User: Which surface of human Alsin (ALS2) does this antibody Fv cover?

Target: GYIASLHELATTERRFYSKLSDIKSQILRPLLSLENLGTTTTVQLLQEVASRFSKLCYLIGQHGASLSSFLHGVKEARSLVILKHSSLFLDSYTEYCTSITNFLVMGGFQLLAKPAIDFLNKNQELLQDLSEVNDENTQLMEILNTLFFLPIRRLHNYAKVLLKLATCFEVASPEYQKLQDSSSCYECLALHLGRK

Starting binder: VH: EVQLVESGAEVKKPGSSVKVSCKASGGTFSDYAISWVRQAPGQGPEWMGYIIPIFDTAEYAPKFQGRVTITADDFAGTVYMELSSLRSEDTAMYYCARESYWGDYFDYWGKGTTVTVSS VL: QSVLTQPPSVSAAPGQKVTISCSGSSSNIGDNYVSWYQQLPGTAPKLLIYDNNKRPSGIPDRFSGSKSGTSATLGITGLQTGDEANYYCGTWDSSLSAGYVFGGGTKLTVL

Structure prediction before any mutation:
Amino acid sequence: GYIASLHELATTERRFYSKLSDIKSQILRPLLSLENLGTTTTVQLLQEVASRFSKLCYLIGQHGASLSSFLHGVKEARSLVILKHSSLFLDSYTEYCTSITNFLVMGGFQLLAKPAIDFLNKNQELLQDLSEVNDENTQLMEILNTLFFLPIRRLHNYAKVLLKLATCFEVASPEYQKLQDSSSCYECLALHLGRK
Amino acid sequence: EVQLVESGAEVKKPGSSVKVSCKASGGTFSDYAISWVRQAPGQGPEWMGYIIPIFDTAEYAPKFQGRVTITADDFAGTVYMELSSLRSEDTAMYYCARESYWGDYFDYWGKGTTVTVSS
Amino acid sequence: QSVLTQPPSVSAAPGQKVTISCSGSSSNIGDNYVSWYQQLPGTAPKLLIYDNNKRPSGIPDRFSGSKSGTSATLGITGLQTGDEANYYCGTWDSSLSAGYVFGGGTKLTVL
């Protein structure tokens, strides 16, 4: 039912947050702390990726905490944030995906200086675990691609959960229509960003 | 460019309460952690707590727990800080500050507003 | 007093270099990233350094930061009279009552 679907959303949101948080803390922040990363342009594009990634990570973490607080009765939450503030979430995903696409089109991780490439190679096992790539023969650059495009999969999950929540209401109700419209927005964005 | 503006200066008596507001212009506000930081004359800044308006999530520094309440009005784009049971030691400049998504630091600060507690 | 300890004052002549120290513990500087804030007389603090050693856009490269163990250092070269200000380190404290902590401040005088 409705509560069961919210538990699913909360659990999967915290799991997704944990993954993004690990990527930020174990990969992005150490990488960007290196003294020589590459050309000025490459570094600026990577910094933009990191900035937008951080915004997503922050929003997802707070969303998971908010859902948990509501479900444990600590706080009355009348609004589902991915519904009430859908434009902020949709814009944040779009901005992130644009940043990673721009970085990759300009050469991406291959244009980083040797210390940065060495760091990434040293952490290849961690990168593979975080990306959920099963084939041990997968190249580092493909692992990085898979890893940094994980957020698009999450948009599909939001669309699915919103539809599940909608089934708890009458088809003619305002609640049903709101949830279905929001689900369509998330799915449409996921399909659009997936074609990049 | 983001600008944060606190409400006007206040003069209060001991034992009363004060409520200070903070608005932003030129940027997004409601999806950031907005902190309140105070600074007594001749002293360093002191973090009081934060709120994230869209999640209605507030956390308070232990020193102020029980005396401070931070709230937000998403509709008005405004954050409020209320400090109760005022004492002379609460005389300070009060700032709102926006926390960065990247790390735990404040990338934008308001101009500040003075709260004076005297009898 | 302050969780983070800074010298109360430093001074140097125009064009010279100064360093400002910030001493903390494993639960703050040791485990967390350090930021530095500049407060010119009569103004609000302004972010000067984040992530131990990174400058926001608009901050000249004569400002630098570093961290070693539980200590952080702000470096300023090519001192100008406009650098006269109070300087504060800041960081998150990971101890049980998580919170942001600032140093007590260092007054820089340019003579």

Advisor: It covers a mostly helical face, from Lys24, Arg29 and Leu32, across Lys55, Tyr58 and Gln62, to Val81, His85 and Leu88. Target residues have no prefix, H: and L: mark the binder's heavy and light chains, and numbering is sequential along each chain. All structures and outcomes here are computed, and only experiments could confirm them.

User: What do H:Y50G and H:E59R do?

Advisor: Neither H:Tyr50 nor H:Glu59, in CDR-H2, steadily touches the target. The design ranks slightly higher and becomes the parent sequence, the base for further mutations. The new residues make no steady contact either, leaving the gain unexplained.

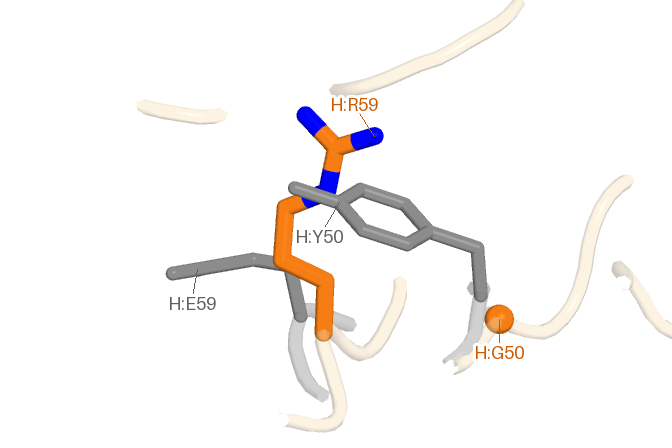
H:Y50G and H:E59R, with old side chains gray and new ones orange; target residues, blue in close-ups, are too distant to appear. In every panel, a dashed line is a polar contact in that particular model; a bond that most other predictions lack is treated as absent in the text.

User: What about H:S30R, H:I54L and H:D56G?

Advisor: H:Ile54 rests against His85, while H:Ser30 and H:Asp56 have no stable partner in this parent sequence. The design ranks far lower and is dropped. It cannot be placed reliably on the target, so no single mutation can be blamed.

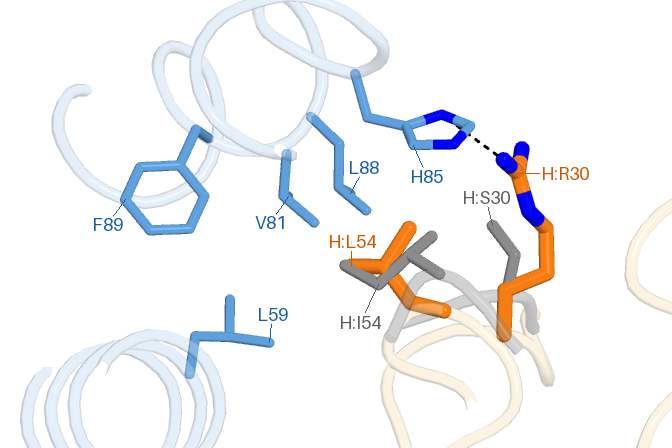
H:I54L and H:S30R with Val81, His85 and Leu88.

User: And H:R59K with L:D31N?

Advisor: H:Arg59 and L:Asp31, in CDR-L1, both lack steady contacts. The pair is predicted to be slightly helpful and is kept. Neither replacement engages the target, but H:Ile54 gains contact with Leu88, so the effect may be indirect.

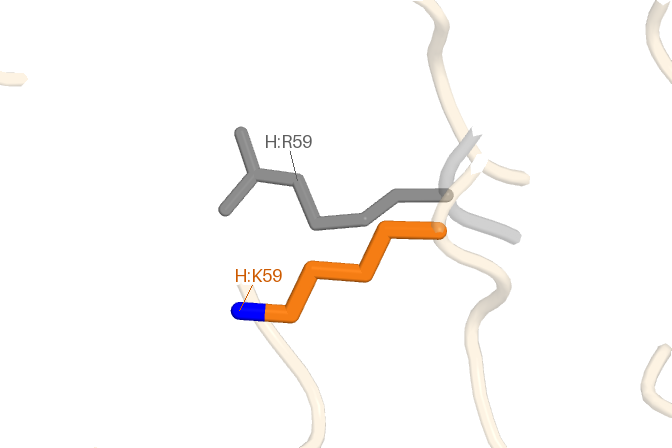
H:R59K, with no target residue close enough to draw.

User: How do H:D31I and H:I54L fare?

Advisor: H:Asp31, in CDR-H1, forms a salt bridge with Lys55, and H:Ile54 lies against His85 and Leu88. This design ranks lower, so the parent sequence stays. H:Ile31 meets Leu59 and Leu88 and makes a backbone hydrogen bond to Tyr58, while H:Leu54 contacts Val81 and His85. Losing the salt bridge may outweigh the new hydrogen bonds here and nearby, though H:I54L could share the cost.

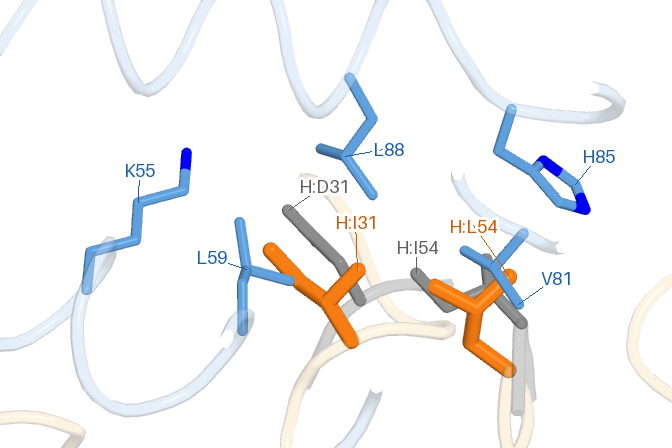
H:D31I and H:I54L with Lys55, Leu59, His85 and Leu88.

User: What happens with H:G50R and L:N31D?

Advisor: H:Gly50 and L:Asn31 have no regular target partners. The design probably ranks lower and is set aside. H:Arg50 only grazes Tyr58 and Gln62, perhaps too little to repay bringing a bulky charge to the interface, and L:Asp31 adds no contact.

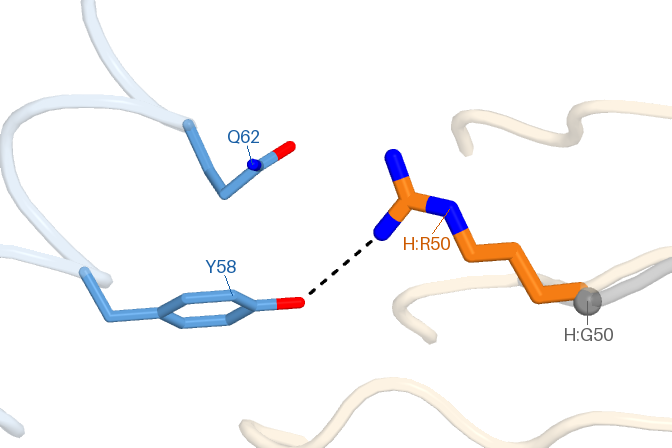
H:G50R with Tyr58 and Gln62.

User: And H:D56G, H:K59E and L:N31D together?

Advisor: Of the old residues, only H:Asp56 reaches the target, brushing Lys75. The set is predicted to be harmful, with some doubt, and is not kept. H:Gly56 lightly touches Glu76 and Arg78 and the others stay unengaged, which offers no clear explanation.

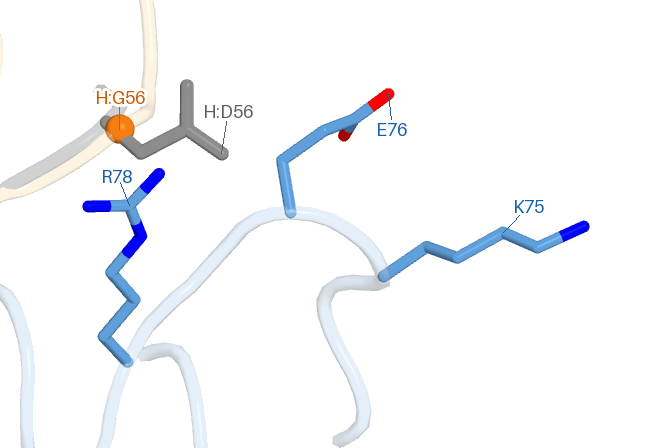
H:D56G with Lys75, Glu76 and Arg78.

User: What if L:N31D is paired with H:T57E?

Advisor: Neither L:Asn31 nor H:Thr57, in CDR-H2, holds a steady contact. The pair is predicted to be harmless but no improvement, so the parent sequence stands. H:Glu57 skims Ser69 and Lys75. Elsewhere, H:Asp104 gains a salt bridge with Arg29 and L:Lys54 a hydrogen bond to the Leu34 backbone, while H:Ile54 loses Leu88. These shifts may cancel.

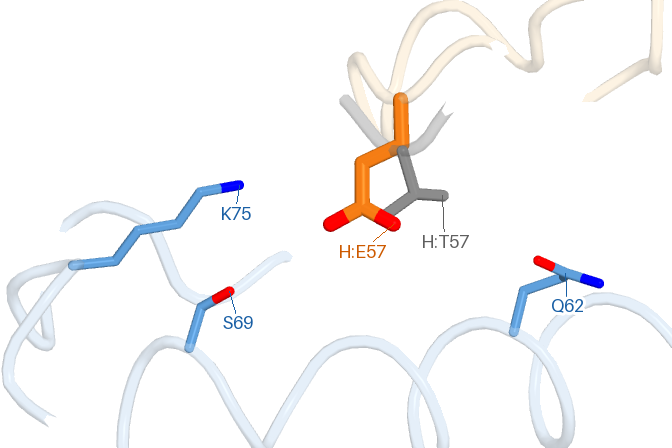
H:T57E with Gln62, Ser69 and Lys75.

User: And L:N31D with L:K54R?

Advisor: L:Asn31 has no partner, and L:Lys54, in CDR-L2, only just reaches Leu32 and Ser33. Ranking slightly higher, this becomes the parent sequence. L:Arg54 settles against Leu32, L:Asp31 stays free, and H:Ile54 loses Leu88. Arginine's broader end may suit this edge of the site, but its effect is not isolated.

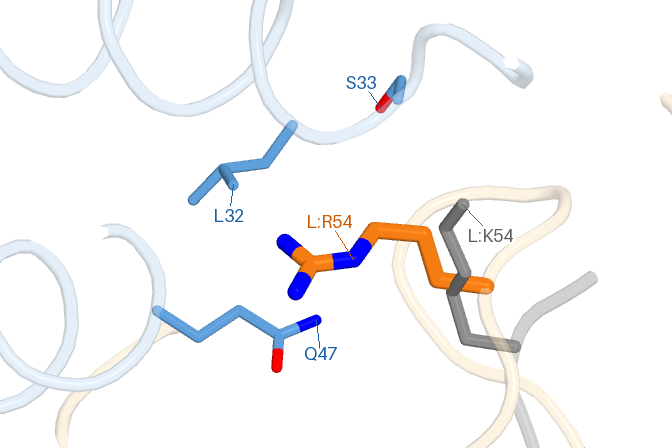
L:K54R with Leu32, Ser33 and Gln47.

User: What does H:S30R do alone?

Advisor: H:Ser30, in CDR-H1, makes no lasting contact. The design ranks higher, and the mutation is carried forward. H:Arg30 hydrogen-bonds to His85 and lies against Leu88, while H:Ile54 regains Leu88 and the framework residue H:Asp74 meets His85. Arginine likely spans a gap that serine cannot, offering a nonpolar stem and a hydrogen-bonding tip. The earlier loss involving this mutation therefore probably arose from its companions or that parent sequence.

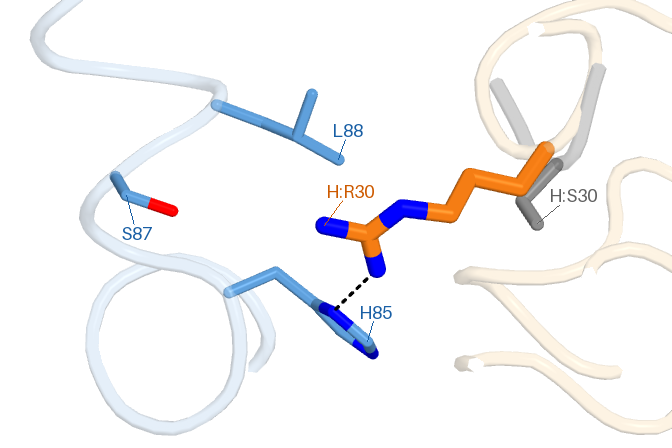
H:S30R with His85, Ser87 and Leu88.

User: How about L:D31E?

Advisor: L:Asp31 has no consistent target contact. The ranking is essentially unchanged, and aspartate stays. L:Glu31 keeps the charge and also finds no partner, which probably explains the tolerance despite some shifts in heavy-chain contacts.

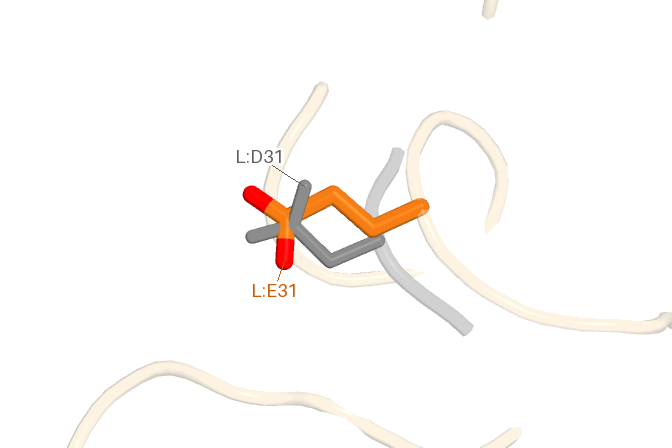
L:D31E, with no target residue within drawing range.

User: What comes of H:R30S, L:S35H and L:R54K?

Advisor: H:Arg30 engages His85 and Leu88, L:Arg54 leans on Leu32, and L:Ser35 has no steady partner. The combination is predicted to be harmful and is discarded. H:Ser30 and L:His35 make no stable contact, though L:Lys54 hydrogen-bonds to the Leu32 backbone. H:Asp74 loses Lys84 and His85, and H:Tyr101 its backbone bond to Ser54. Removing H:Arg30 plausibly contributes, given its benefit alone.

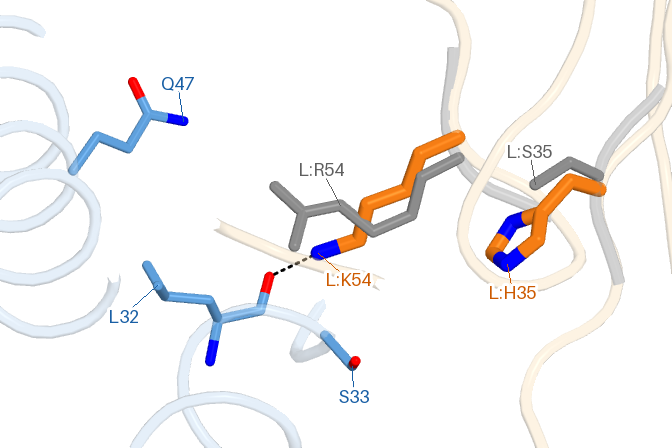
L:R54K and L:S35H with Leu32, Ser33 and Gln47.

User: And H:D31L with H:D56G?

Advisor: H:Asp31 pairs with Lys55 and touches Leu88, while H:Asp56 grazes Lys75. The design ranks lower, leaving the parent sequence in place. H:Leu31 nestles among Lys55, Tyr58, Leu59 and Leu88, and H:Gly56 has no partner. The salt bridge disappears, as does the hydrogen bond from H:Arg30 to His85. As with isoleucine, extra nonpolar contact seems a poor trade for the charge pair, though neither mutation appears alone.

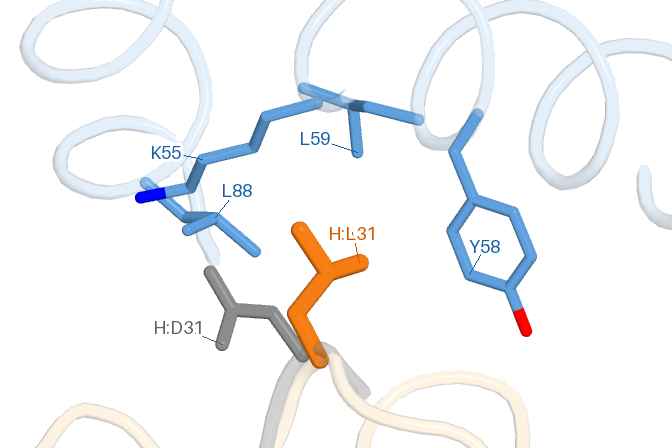
H:D31L with Lys55, Tyr58, Leu59 and Leu88.

User: What about H:D31E with H:T57S?

Advisor: H:Asp31 again contacts Lys55 and Leu88, and H:Thr57 is unengaged. These mutations are predicted to be slightly helpful, and both join the parent sequence. H:Glu31 keeps the salt bridge and the Leu88 contact, while H:Ser57 brushes Gln62. The longer acid may reach Lys55 more comfortably, but either mutation could account for the gain.

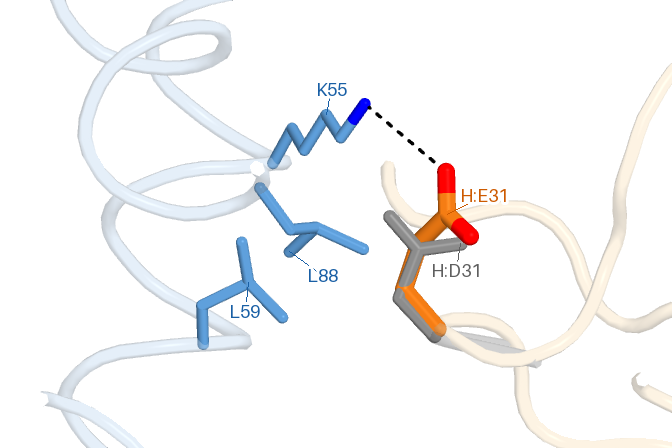
H:D31E with Lys55, Leu59 and Leu88.

User: How does a design with H:A33M, H:I54L, H:E99Y and H:W102D compare?

Advisor: H:Ala33 and H:Glu99 lightly touch Tyr58, and H:Ile54 contacts Val81 and His85. H:Trp102, in CDR-H3, sits among Lys24, Leu28, Arg29, Leu32 and Ala50, with a backbone hydrogen bond to Lys24. The design ranks far lower and is dropped. No dependable binding arrangement emerges. A small acid probably cannot replace tryptophan's broad nonpolar surface, although the other mutations may also matter.

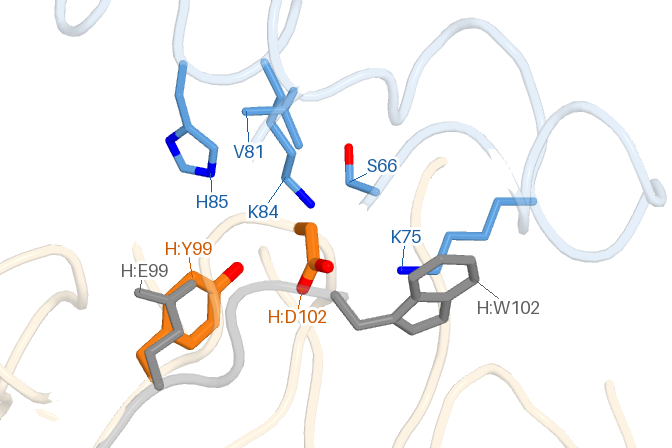
H:W102D and H:E99Y with Ser66, Val81 and His85, the old binder overlaid on the new pose.

User: And H:E31K, H:W102Y, L:D51Q and L:R54S?

Advisor: H:Glu31 and L:Asp51 form salt bridges with Lys55 and Arg29, respectively. H:Trp102 covers the patch around Leu28, and L:Arg54 touches Leu32. The set is predicted to be very harmful and is not adopted. Its placement is too uncertain to assign contacts. Removing both acids, putting a positive charge by Lys55 and shrinking the aromatic ring could all contribute.

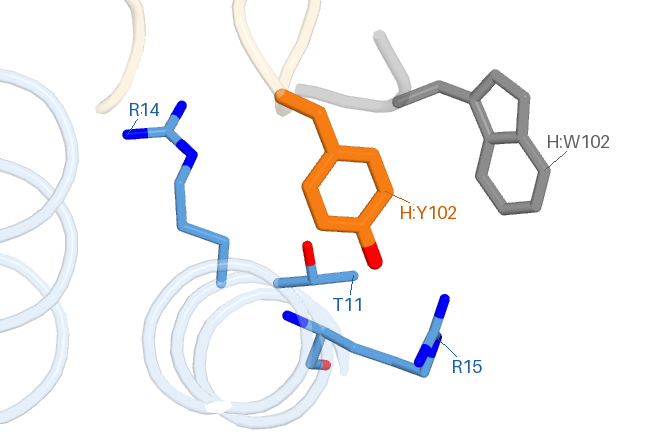
H:W102Y with Thr11, Arg14 and Arg15, the old binder overlaid on the new pose.

User: What do H:D56G, L:D31N, L:N32K, L:S35N and L:N53K do?

Advisor: H:Asp56 has a glancing contact with Lys75, and the light-chain residues have no steady ones. This design ranks slightly higher and becomes the parent sequence. Among the new residues, only L:Lys53, in CDR-L2, engages the target, forming a salt bridge with Glu35 in a loop. That is a plausible source of the gain, but five simultaneous mutations prevent assigning credit.

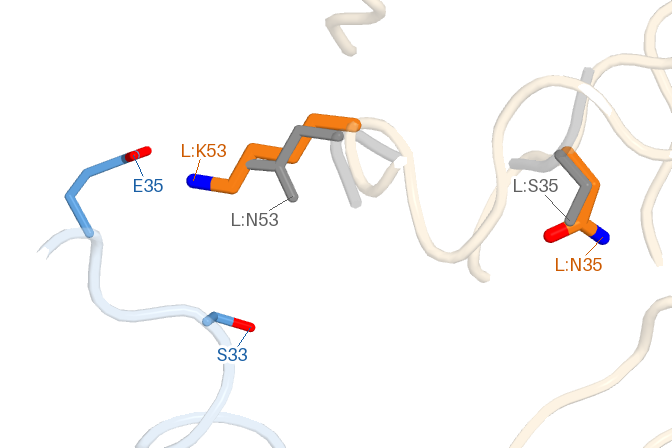
L:N53K and L:S35N with Ser33 and Glu35.

User: Which design is best overall?

Advisor: That last one, which ranks far higher than the start and has a confidently predicted interface. It carries H:S30R, H:D31E, H:Y50G, H:D56G, H:T57S, H:E59K, L:D31N, L:N32K, L:S35N, L:N53K and L:K54R.

Final binder: VH: EVQLVESGAEVKKPGSSVKVSCKASGGTFREYAISWVRQAPGQGPEWMGGIIPIFGSAKYAPKFQGRVTITADDFAGTVYMELSSLRSEDTAMYYCARESYWGDYFDYWGKGTTVTVSS VL: QSVLTQPPSVSAAPGQKVTISCSGSSSNIGNKYVNWYQQLPGTAPKLLIYDNKRRPSGIPDRFSGSKSGTSATLGITGLQTGDEANYYCGTWDSSLSAGYVFGGGTKLTVL

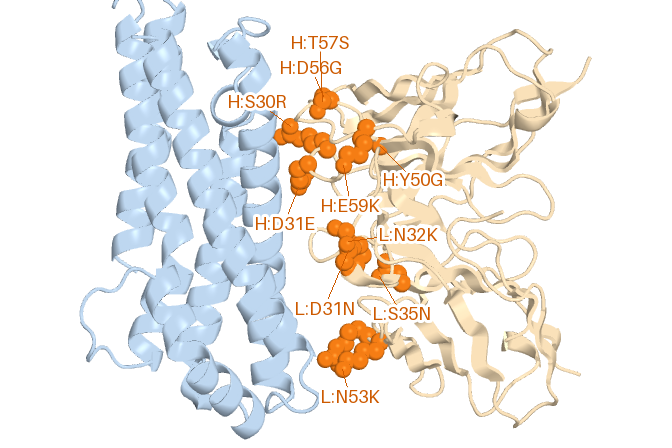
The final complex, with the target pale blue, the binder pale orange and side chains that differ from the start as orange spheres.

User: What does this target want from a binder?

Advisor: The predictions favor an aromatic and nonpolar core: H:Trp102 against Leu28 and Leu32, H:Tyr101 and H:Ile52 against Tyr58, and H:Ile54 and H:Phe55 around Val81. Around that core they favor complementary charges, with acids at H:31 for Lys55, L:51 for Arg29 and H:74 for Lys84, and possibly lysine at L:53 for Glu35. Arginine at H:30, reaching His85 and Leu88, is the only gain shown in isolation, while arginine at L:54 may help slightly.

They disfavor designs that remove the acid at H:31, replace H:Trp102 or put leucine at H:54, and probably those with arginine at H:50, though all of these warnings come from combined mutations.